# An antibody Fv against a DUF5680 domain-containing protein from Anaerolineae bacterium

Target: MDLRELERFIILAREHTCLGRSRRLPPERPGAVEIVYREGSLSYRDSYFGQNRLIGQEVVRRAGTVVWGMNYLILIHDLPLAGEELAAFLQRAQLARYRERRLLGPHLFQERNLRYEDRNQGDLAFFQGETQVFYQQEELFRMHYCGGLVR

Starting Fv, numbered sequentially along each chain: VH: EVQLVQSGAEVKKPGDSLKISCKGSGYTFTDHHIGWVRQKPGKGLEWMGIISPKKSYTRYSPSSLGQVSISVDKSISTAYLQWSSLKASDTAMYYCARIDNYWVGRRISKHFDYWGQGTLVTVSS VL: QSVLTQPPSVSAAPGQKVTISCSGSNSIIGNSFVSWYQQLPETAPKLLIYEDDERASGIPDRFSGSKSGTSATLGITGLQTGDEADYYCGTFDLSLSAYVFGTGTKVTVL

Computed backbone of the complex, before any changes:
């Protein structure tokens, strides 16, 4: 599987998840939330614990074999707005990047009082990065992530 | 056991002020938002607003904004709904309810998992 | 202008099934989780269903929820006289930045 095919699939899976078209499954790990998207022999699974402090993992399999993963840690602060407004803003910011057909590279997205900033190093094979969302000057959301190819 | 206990019924006149209360117990009060829901006689449920007890962040429905005030006293695990000047149209049952609110994938599940018994407010001339 | 529309009433004999619809725009029901609440006469509402189809603790499995497109449905099988109540759906409406309850449905047991 080349990196372009992998990137296309991850973008597709994340877009479906953003649009509420991915499927929640009974978790394999007690207490987790697990979301799955499948296309042919490819599958994507996002599995995490927590609510305002989350630790989780995305995994891509091809024909049952793990080929890629990303670990993440999220902190969501107390919000001066509805959580759904933050979620919707995150979706728009992320979808804007996916329309450019890329997962990595710096990304800035702003609407009124909300600013999304993403910074990363490396490539799809081996990367790390950080996402922040600010309301005016105040941090609402922070994610640290790292991942790459498996095998 | 999670409980929300509200103050007793009130009979008031137009122009009166009023503050009703909702005391939470059986959970860490600052870990959950509290919402207020109005039900006018013979009508359905109407969300009025929400408060986050940690930093006292409030949000109001359009119909409630500028009409009522929502507040908390964290030291006694109590939320309040307050009017400075009641109107006859404020006659209703008022419920407080605890909010369960969490991420499911990239969406939010939000619902009222425990409810107070209600406070009947009657405003008549 | 809250727009979660429910039928005003439904009725059936004991032991039968009723269904209650909750209809809204795609921006409401299509993108948000739906919850269902029961309000018995002269009592506070009680949570029945959350996340479209998950039963709250202590709710018997004759209550079920589902969602398809812009419509959600509450099903009650094995109808009992104790089920005579008002039923409300609820969800967050992002366009209003507000939580919205449906118009309510009175269930009558014949």
């Amino acid at each position: 599987m080349d990196l372009r095919e992998l990137e296309r699939f991850i973008i597709l899976a994340r877009e479906h998840t953003c649009l509420g078209r991915s499927r929640r499954l009974p978790p394999e790990r007690p207490g987790a939330v697990e979301i799955v998207y499948r296309e042919g022999s490819l599958s994507y699974r996002d599995s995490y614990f927590g609510q305002n402090r989350l630790i989780g993992q995305e995994v891509v399999r091809r024909a049952g074999t793990v080929v890629w993963g990303m670990n993440y840690l999220i902190l969501i602060h107390d919000l001066p707005l509805a959580g759904e407004e933050l979620a919707a803003f995150l979706q728009r910011a992320q979808l804007a990047r996916y329309r450019e057909r890329r997962l990595l590279g710096p990304h800035l997205f702003q609407e009124r009082n909300l600013r999304y900033e993403d910074r990363n190093q490396g490539d799809l094979a081996f990367f790390q990065g950080e996402t922040q969302v600010f309301y005016q000057q105040e941090e609402l959301f922070r994610m640290h992530y790292c991942g790459g190819l498996v095998r | 056991e999670v409980q929300l206990v509200q103050s007793g019924a009130e009979v008031k006149k137009p122009g009166d002020s009023l503050k009703i209360s909702c005391k939470g117990s059986g959970y860490t009060f600052t870990d959950h938002h509290i919402g207020w829901v109005r039900q006018k006689p013979g009508k359905g449920l109407e969300w009025m607003g929400i408060i986050s007890p940690k930093k006292s962040y409030t949000r109001y429905s359009p119909s409630s904004l500028g009409q009522v005030s929502i507040s908390v006293d964290k030291s006694i695990s109590t939320a309040y709904l307050q009017w400075s000047s009641l109107k006859a149209s404020d006659t209703a049952m008022y419920y407080c309810a605890r909010i369960d609110n969490y991420w499911v994938g990239r969406r939010i599940s939000k619902h009222f998992d425990y409810w107070g018994q209600g406070t009947l407010v009657t405003v008549s001339s | 202008q809250s727009v979660l529309t429910q039928p005003p009433s439904v009725s059936a004999a004991p032991g039968q099934k009723v269904t209650i619809s909750c209809s809204g725009s795609n921006s409401i029901i299509g993108n948000s989780f739906v919850s269902w609440y029961q309000q018995l006469p002269e009592t506070a509402p009680k949570l029945l269903i959350y996340e479209d189809d998950e039963r709250a603790s202590g709710i018997p499995d004759r209550f079920s929820g589902s969602k398809s497109g812009t419509s959600a449905t509450l099903g009650i099988t094995g109808l009992q006289t104790g089920d005579e109540a008002d039923y409300y759906c609820g969800t967050f409406d992002l366009s209003l930045s507000a939580y919205v309850f449906g118009t309510g449905t009175k269930v009558t047991v014949l």

All structures and binding effects here were predicted from modelled interfaces, not measured.

## The CDR-H3 loop

Introducing VH N101E was predicted to lower binding sharply. The asparagine had only grazed the target's helical E84, and the variant could not be placed reliably. A new negative charge beside that glutamate was probably repelled.

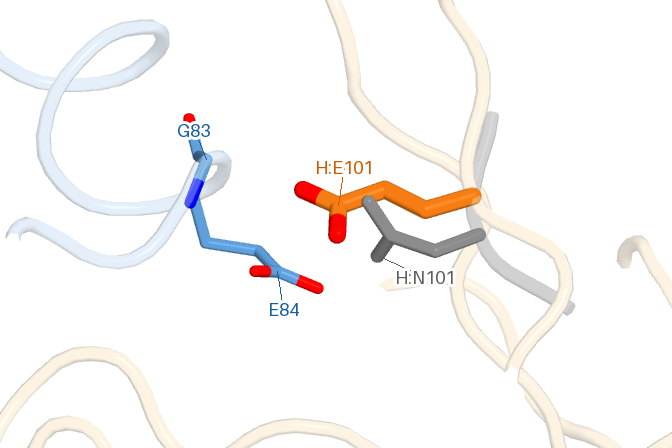
VH N101E near target G83 and E84, with the old side chain in gray, the new one in orange and target residues in blue. These views use one predicted model apiece and draw its polar contacts as dashes; the text goes by what most predictions agree on, which may be fewer bonds.

With VH K110H, predicted affinity fell far below that of the current lead, still the starting Fv. The lysine had formed a salt bridge with target E84. Histidine, shorter and mostly neutral, likely could not replace it, and no dependable pose emerged.

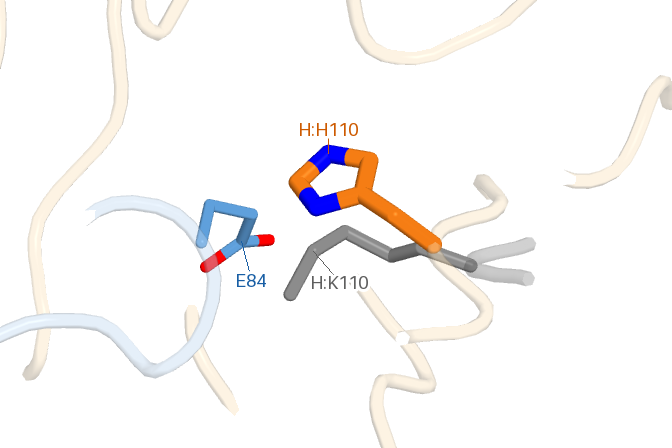
VH K110H beside target E84.

Swapping in VH R107V gave a much weaker binder in the model. The arginine had rested against G20 in a target loop. That modest contact does not readily explain why the variant lacked a credible pose.

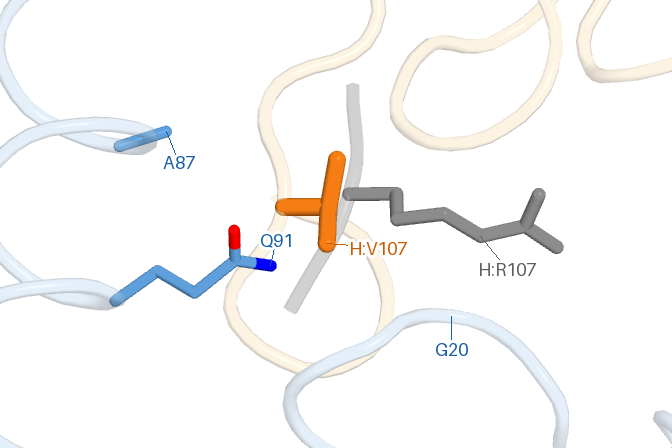
VH R107V with target G20, A87 and Q91.

With VH W103T, the target was expected to be held far more weakly. The tryptophan had lain against target I76, A87 and L90, its backbone hydrogen-bonded to Y48. Small, polar threonine presumably left this hydrophobic patch uncovered, and its placement was uncertain.

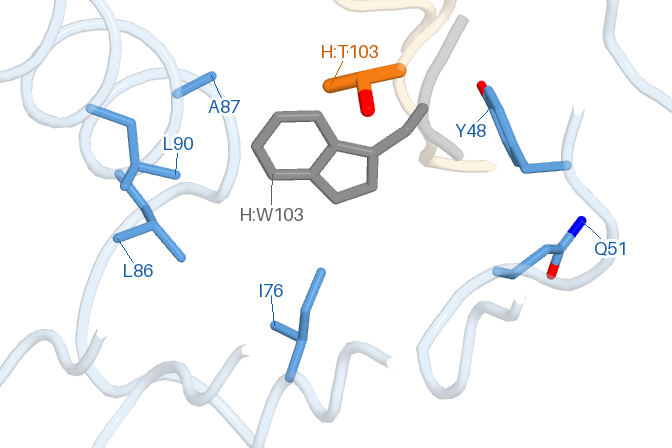
VH W103T overlaid on the earlier pose, with target Y48, I76, A87 and L90.

The predicted interaction also suffered badly with VH W103L. Leucine kept the hydrophobic character but yielded no reliable complex, suggesting that the patch needed the size or flat shape of the indole ring.

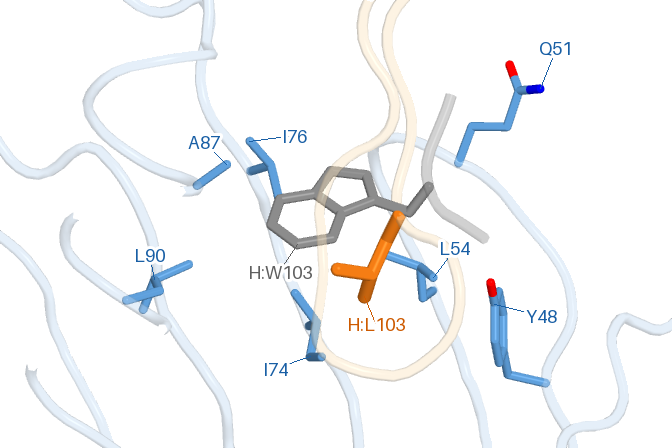
VH W103L among target Y48, L54, I76, A87 and L90.

Introducing VH W103V cut predicted binding steeply, again without a settled pose. All three smaller replacements were consistent with a need for a broad side chain spanning the target's strand residue I76 and helix residues A87 and L90.

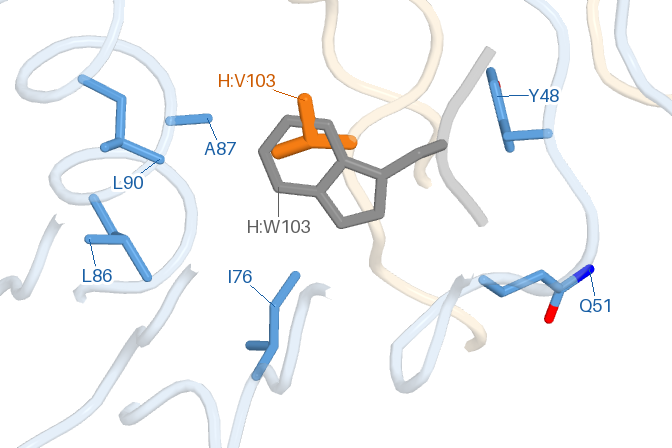
VH W103V among target Y48, I76, A87 and L90.

For VH R106G, computed affinity was far below the current lead's. Despite the like charge of target R14 nearby, the arginine had formed a salt bridge with E58, touched T17 and C18, and hydrogen-bonded to Q94 and, through its backbone, Q91. Glycine removed the side chain behind most of this network, probably explaining the unreliable pose.

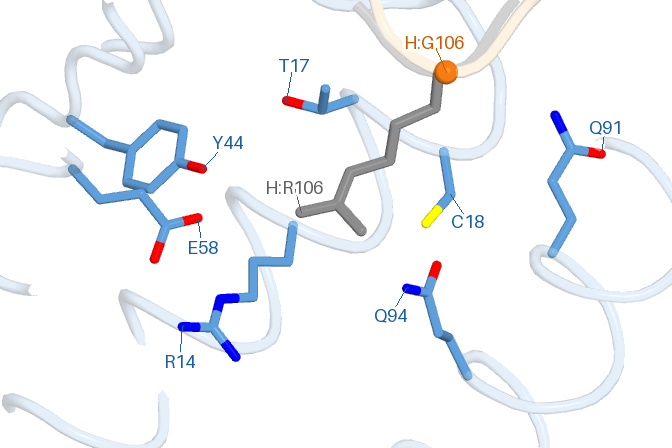
VH R106G with target R14, T17, C18, E58, Q91 and Q94.

Swapping in VH G105P/VL E51N produced a much weaker predicted binder with no trustworthy pose. The glycine's backbone had hydrogen-bonded to target Y48, while the CDR-L2 glutamate had paired with target R24. Proline restricts the backbone and lacks an amide hydrogen, and asparagine cannot form a salt bridge, so either mutation could have been responsible.

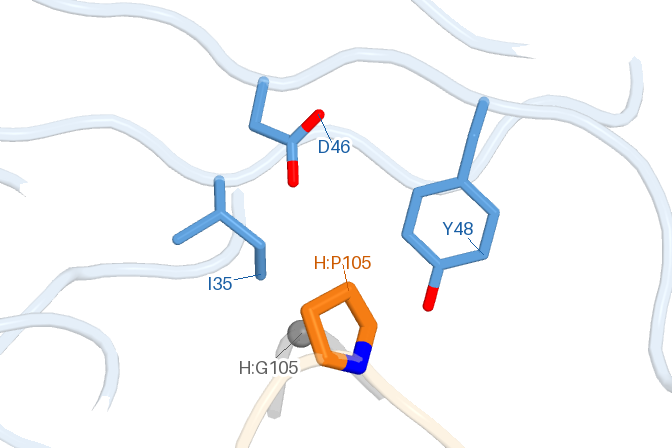
VH G105P overlaid on the earlier pose, with target I35, D46 and Y48.

With VH I108T, the modelled hold on the target was weaker. Isoleucine had covered target G83 and E84; threonine kept the G83 contact and hydrogen-bonded to E84's backbone and side chain. Elsewhere, VH H33 and VH R106 gained polar contacts with target D78 and D46, respectively, while VH W103 lost its bond to Y48. The added polar contacts apparently did not make up for the lost nonpolar bulk.

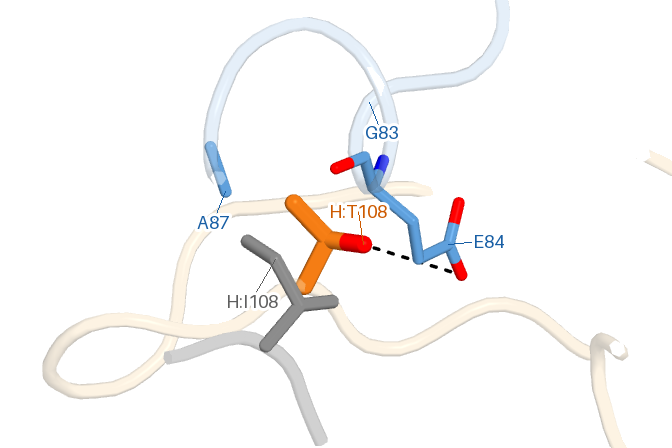
VH I108T beside target G83, E84 and A87.

The predicted interaction suffered heavily with VH R106D, which could not be positioned with any certainty. Aspartate might have suited target R14, but it was short and would likely repel E58. Together with the glycine result, this pointed to a need for arginine's reach and positive charge.

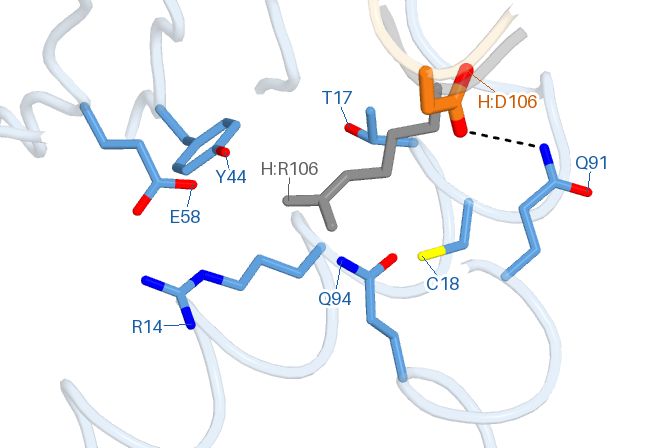
VH R106D with target R14, T17, C18, E58, Q91 and Q94.

Introducing VH N101S raised predicted binding, and this variant became the current lead. Where asparagine had brushed target E84, serine hydrogen-bonded to D78 and, through its backbone, to N52. The pose shifted, bringing VH H33 against target L79 and moving VH W103 from A87 toward Y48. Unlike glutamate, a small neutral side chain seemed to fit these acidic surroundings.

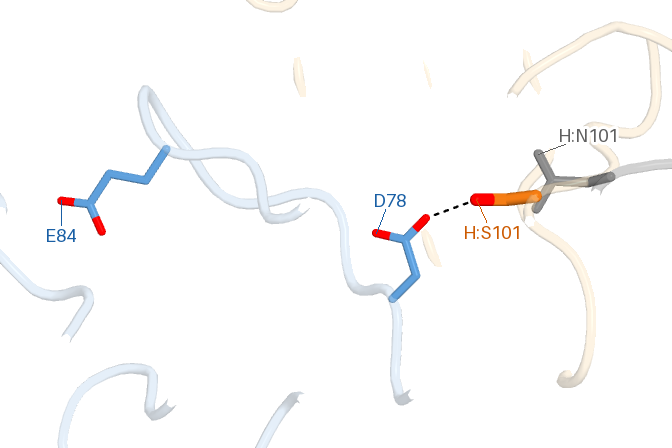
VH N101S with target D78 and E84.

## CDR-H2 and CDR-H3 along target residues 76–90

With VH T58I, predicted affinity dropped far below the current lead's, and the pose was unreliable. This CDR-H2 threonine had only skimmed target P80, L81 and A82, so the contacts offer little explanation.

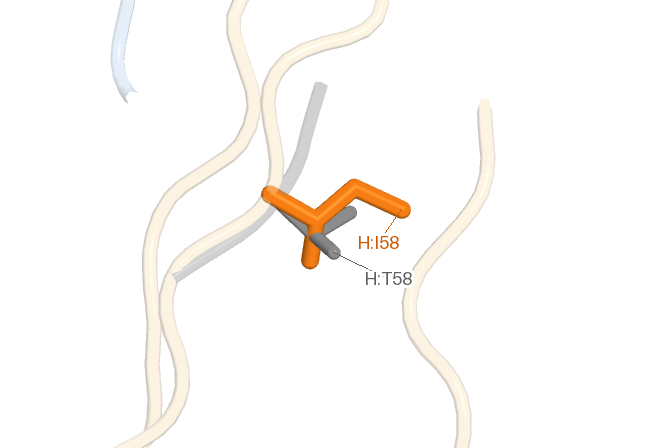
VH T58I overlaid on the earlier pose, with no target residue close enough to be drawn.

Swapping in VH I108W gave a stronger predicted binder, which replaced the current lead. After the earlier shift, isoleucine had sat against target A87 and L90. Tryptophan instead spanned I76, L79, G83 and E84 as the pose moved again. VH K55 gained a backbone hydrogen bond to target D78, although VH W103 lost its bond to Y48. Considered alongside threonine, the result suggested that broad nonpolar coverage mattered at this position.

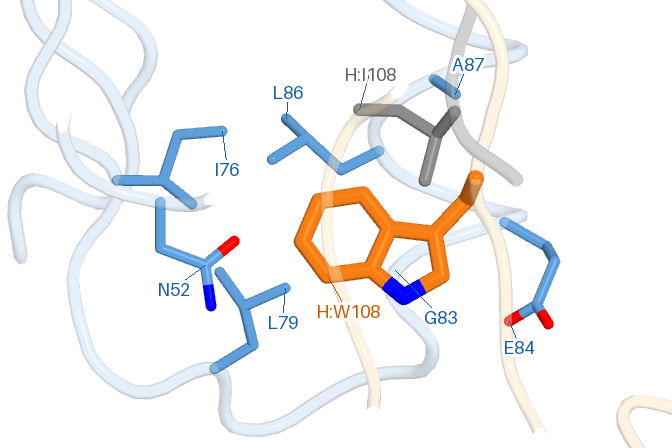
VH I108W among target I76, L79, G83, E84 and A87.

## The light chain and the heavy-chain contacts

With VL L94I, the target was expected to be held about equally tightly, and the current lead was kept. This CDR-L3 leucine had touched target E84 and E85, whereas isoleucine reached only E84. The contact with E85 apparently contributed little.

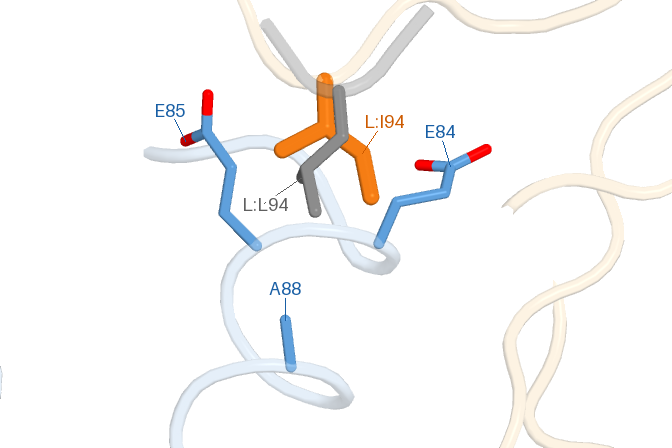
VL L94I near target E84, E85 and A88.

The predicted interaction benefited from VH Y57R/VL E54W, and both mutations entered the current lead. In CDR-H2, tyrosine had contacted target D78, L79 and P80 and hydrogen-bonded to E138. Arginine kept the L79 and P80 contacts, bonded to L79's backbone and formed salt bridges with D78 and E138, a natural match for two acids. In CDR-L2, tryptophan gave up the glutamate's salt bridge to target R24 but lay against both R24 and L25. VH W103 also reached target F141. Neither mutation was tested alone, so the gain could not be assigned to one.

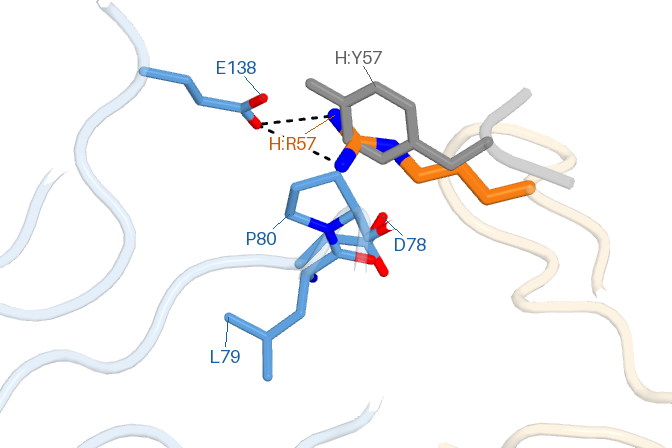
VH Y57R with target D78, L79, P80 and E138.

Introducing VH W103E/VL L94W was predicted to lower binding drastically, leaving no credible pose. VH W103 had by then regained its bond to target Y48 and contacted L54, I76, A87, L90 and F141, while VL L94 touched E84, E85 and A88. A charge in that hydrophobic pocket was a plausible cause, given the earlier replacements, but crowding by the new VL tryptophan could not be excluded.

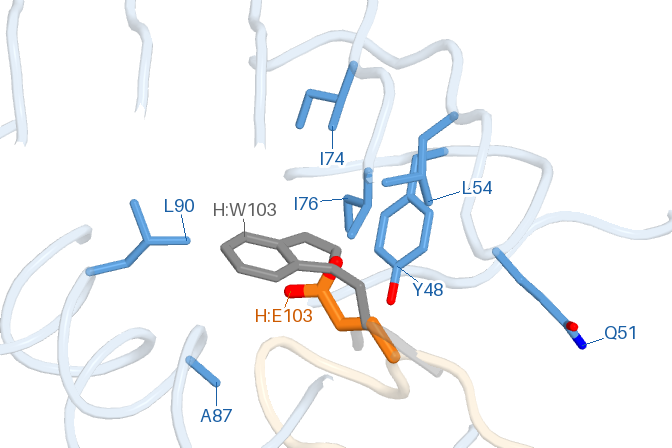
VH W103E among target Y48, L54, I76, A87 and L90.

## The whole interface

The best design carried VH Y57R/N101S/I108W and VL E54W. It was predicted to bind far better than the starting Fv, with a confidently modelled interface.

Final Fv: VH: EVQLVQSGAEVKKPGDSLKISCKGSGYTFTDHHIGWVRQKPGKGLEWMGIISPKKSRTRYSPSSLGQVSISVDKSISTAYLQWSSLKASDTAMYYCARIDSYWVGRRWSKHFDYWGQGTLVTVSS VL: QSVLTQPPSVSAAPGQKVTISCSGSNSIIGNSFVSWYQQLPETAPKLLIYEDDWRASGIPDRFSGSKSGTSATLGITGLQTGDEADYYCGTFDLSLSAYVFGTGTKVTVL

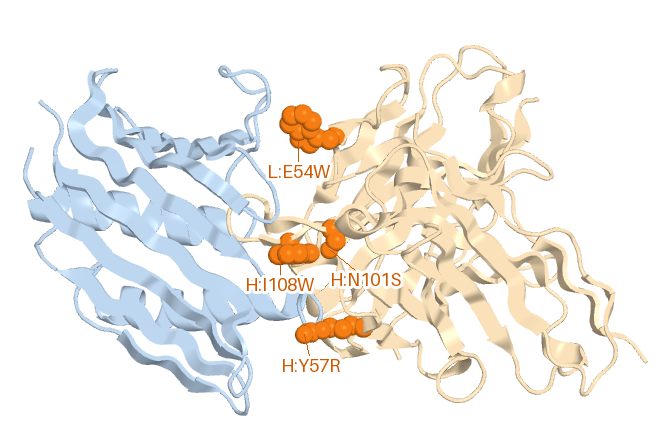
The final complex, with the target in pale blue, the binder in pale orange and the changed side chains as orange spheres.

The predictions favored large aromatic side chains in CDR-H3: VH W103 in the target pocket formed by L54, I76, A87, L90 and F141, and VH W108 across I76, L79, G83 and E84. They also favored long, positive side chains facing the target's acids, with VH R106 at E58 and VH K110 at E84. VH R57, between target D78 and E138, fit the same pattern, though it was favored only together with VL W54 against target R24 and L25.

At VH 101, small neutral serine was preferred, although its direct contacts did not persist in the final model. VH R107 and VH T58 were best retained despite their sparse contacts, and VL 94 accepted leucine or isoleucine. More tentatively, the models supported keeping VH G105 against target Y48 and VL E51 against R24. They disfavored smaller residues at VH 103, threonine at VH 108, loss of the long basic side chains, and acidic residues at VH 101 or VH 106.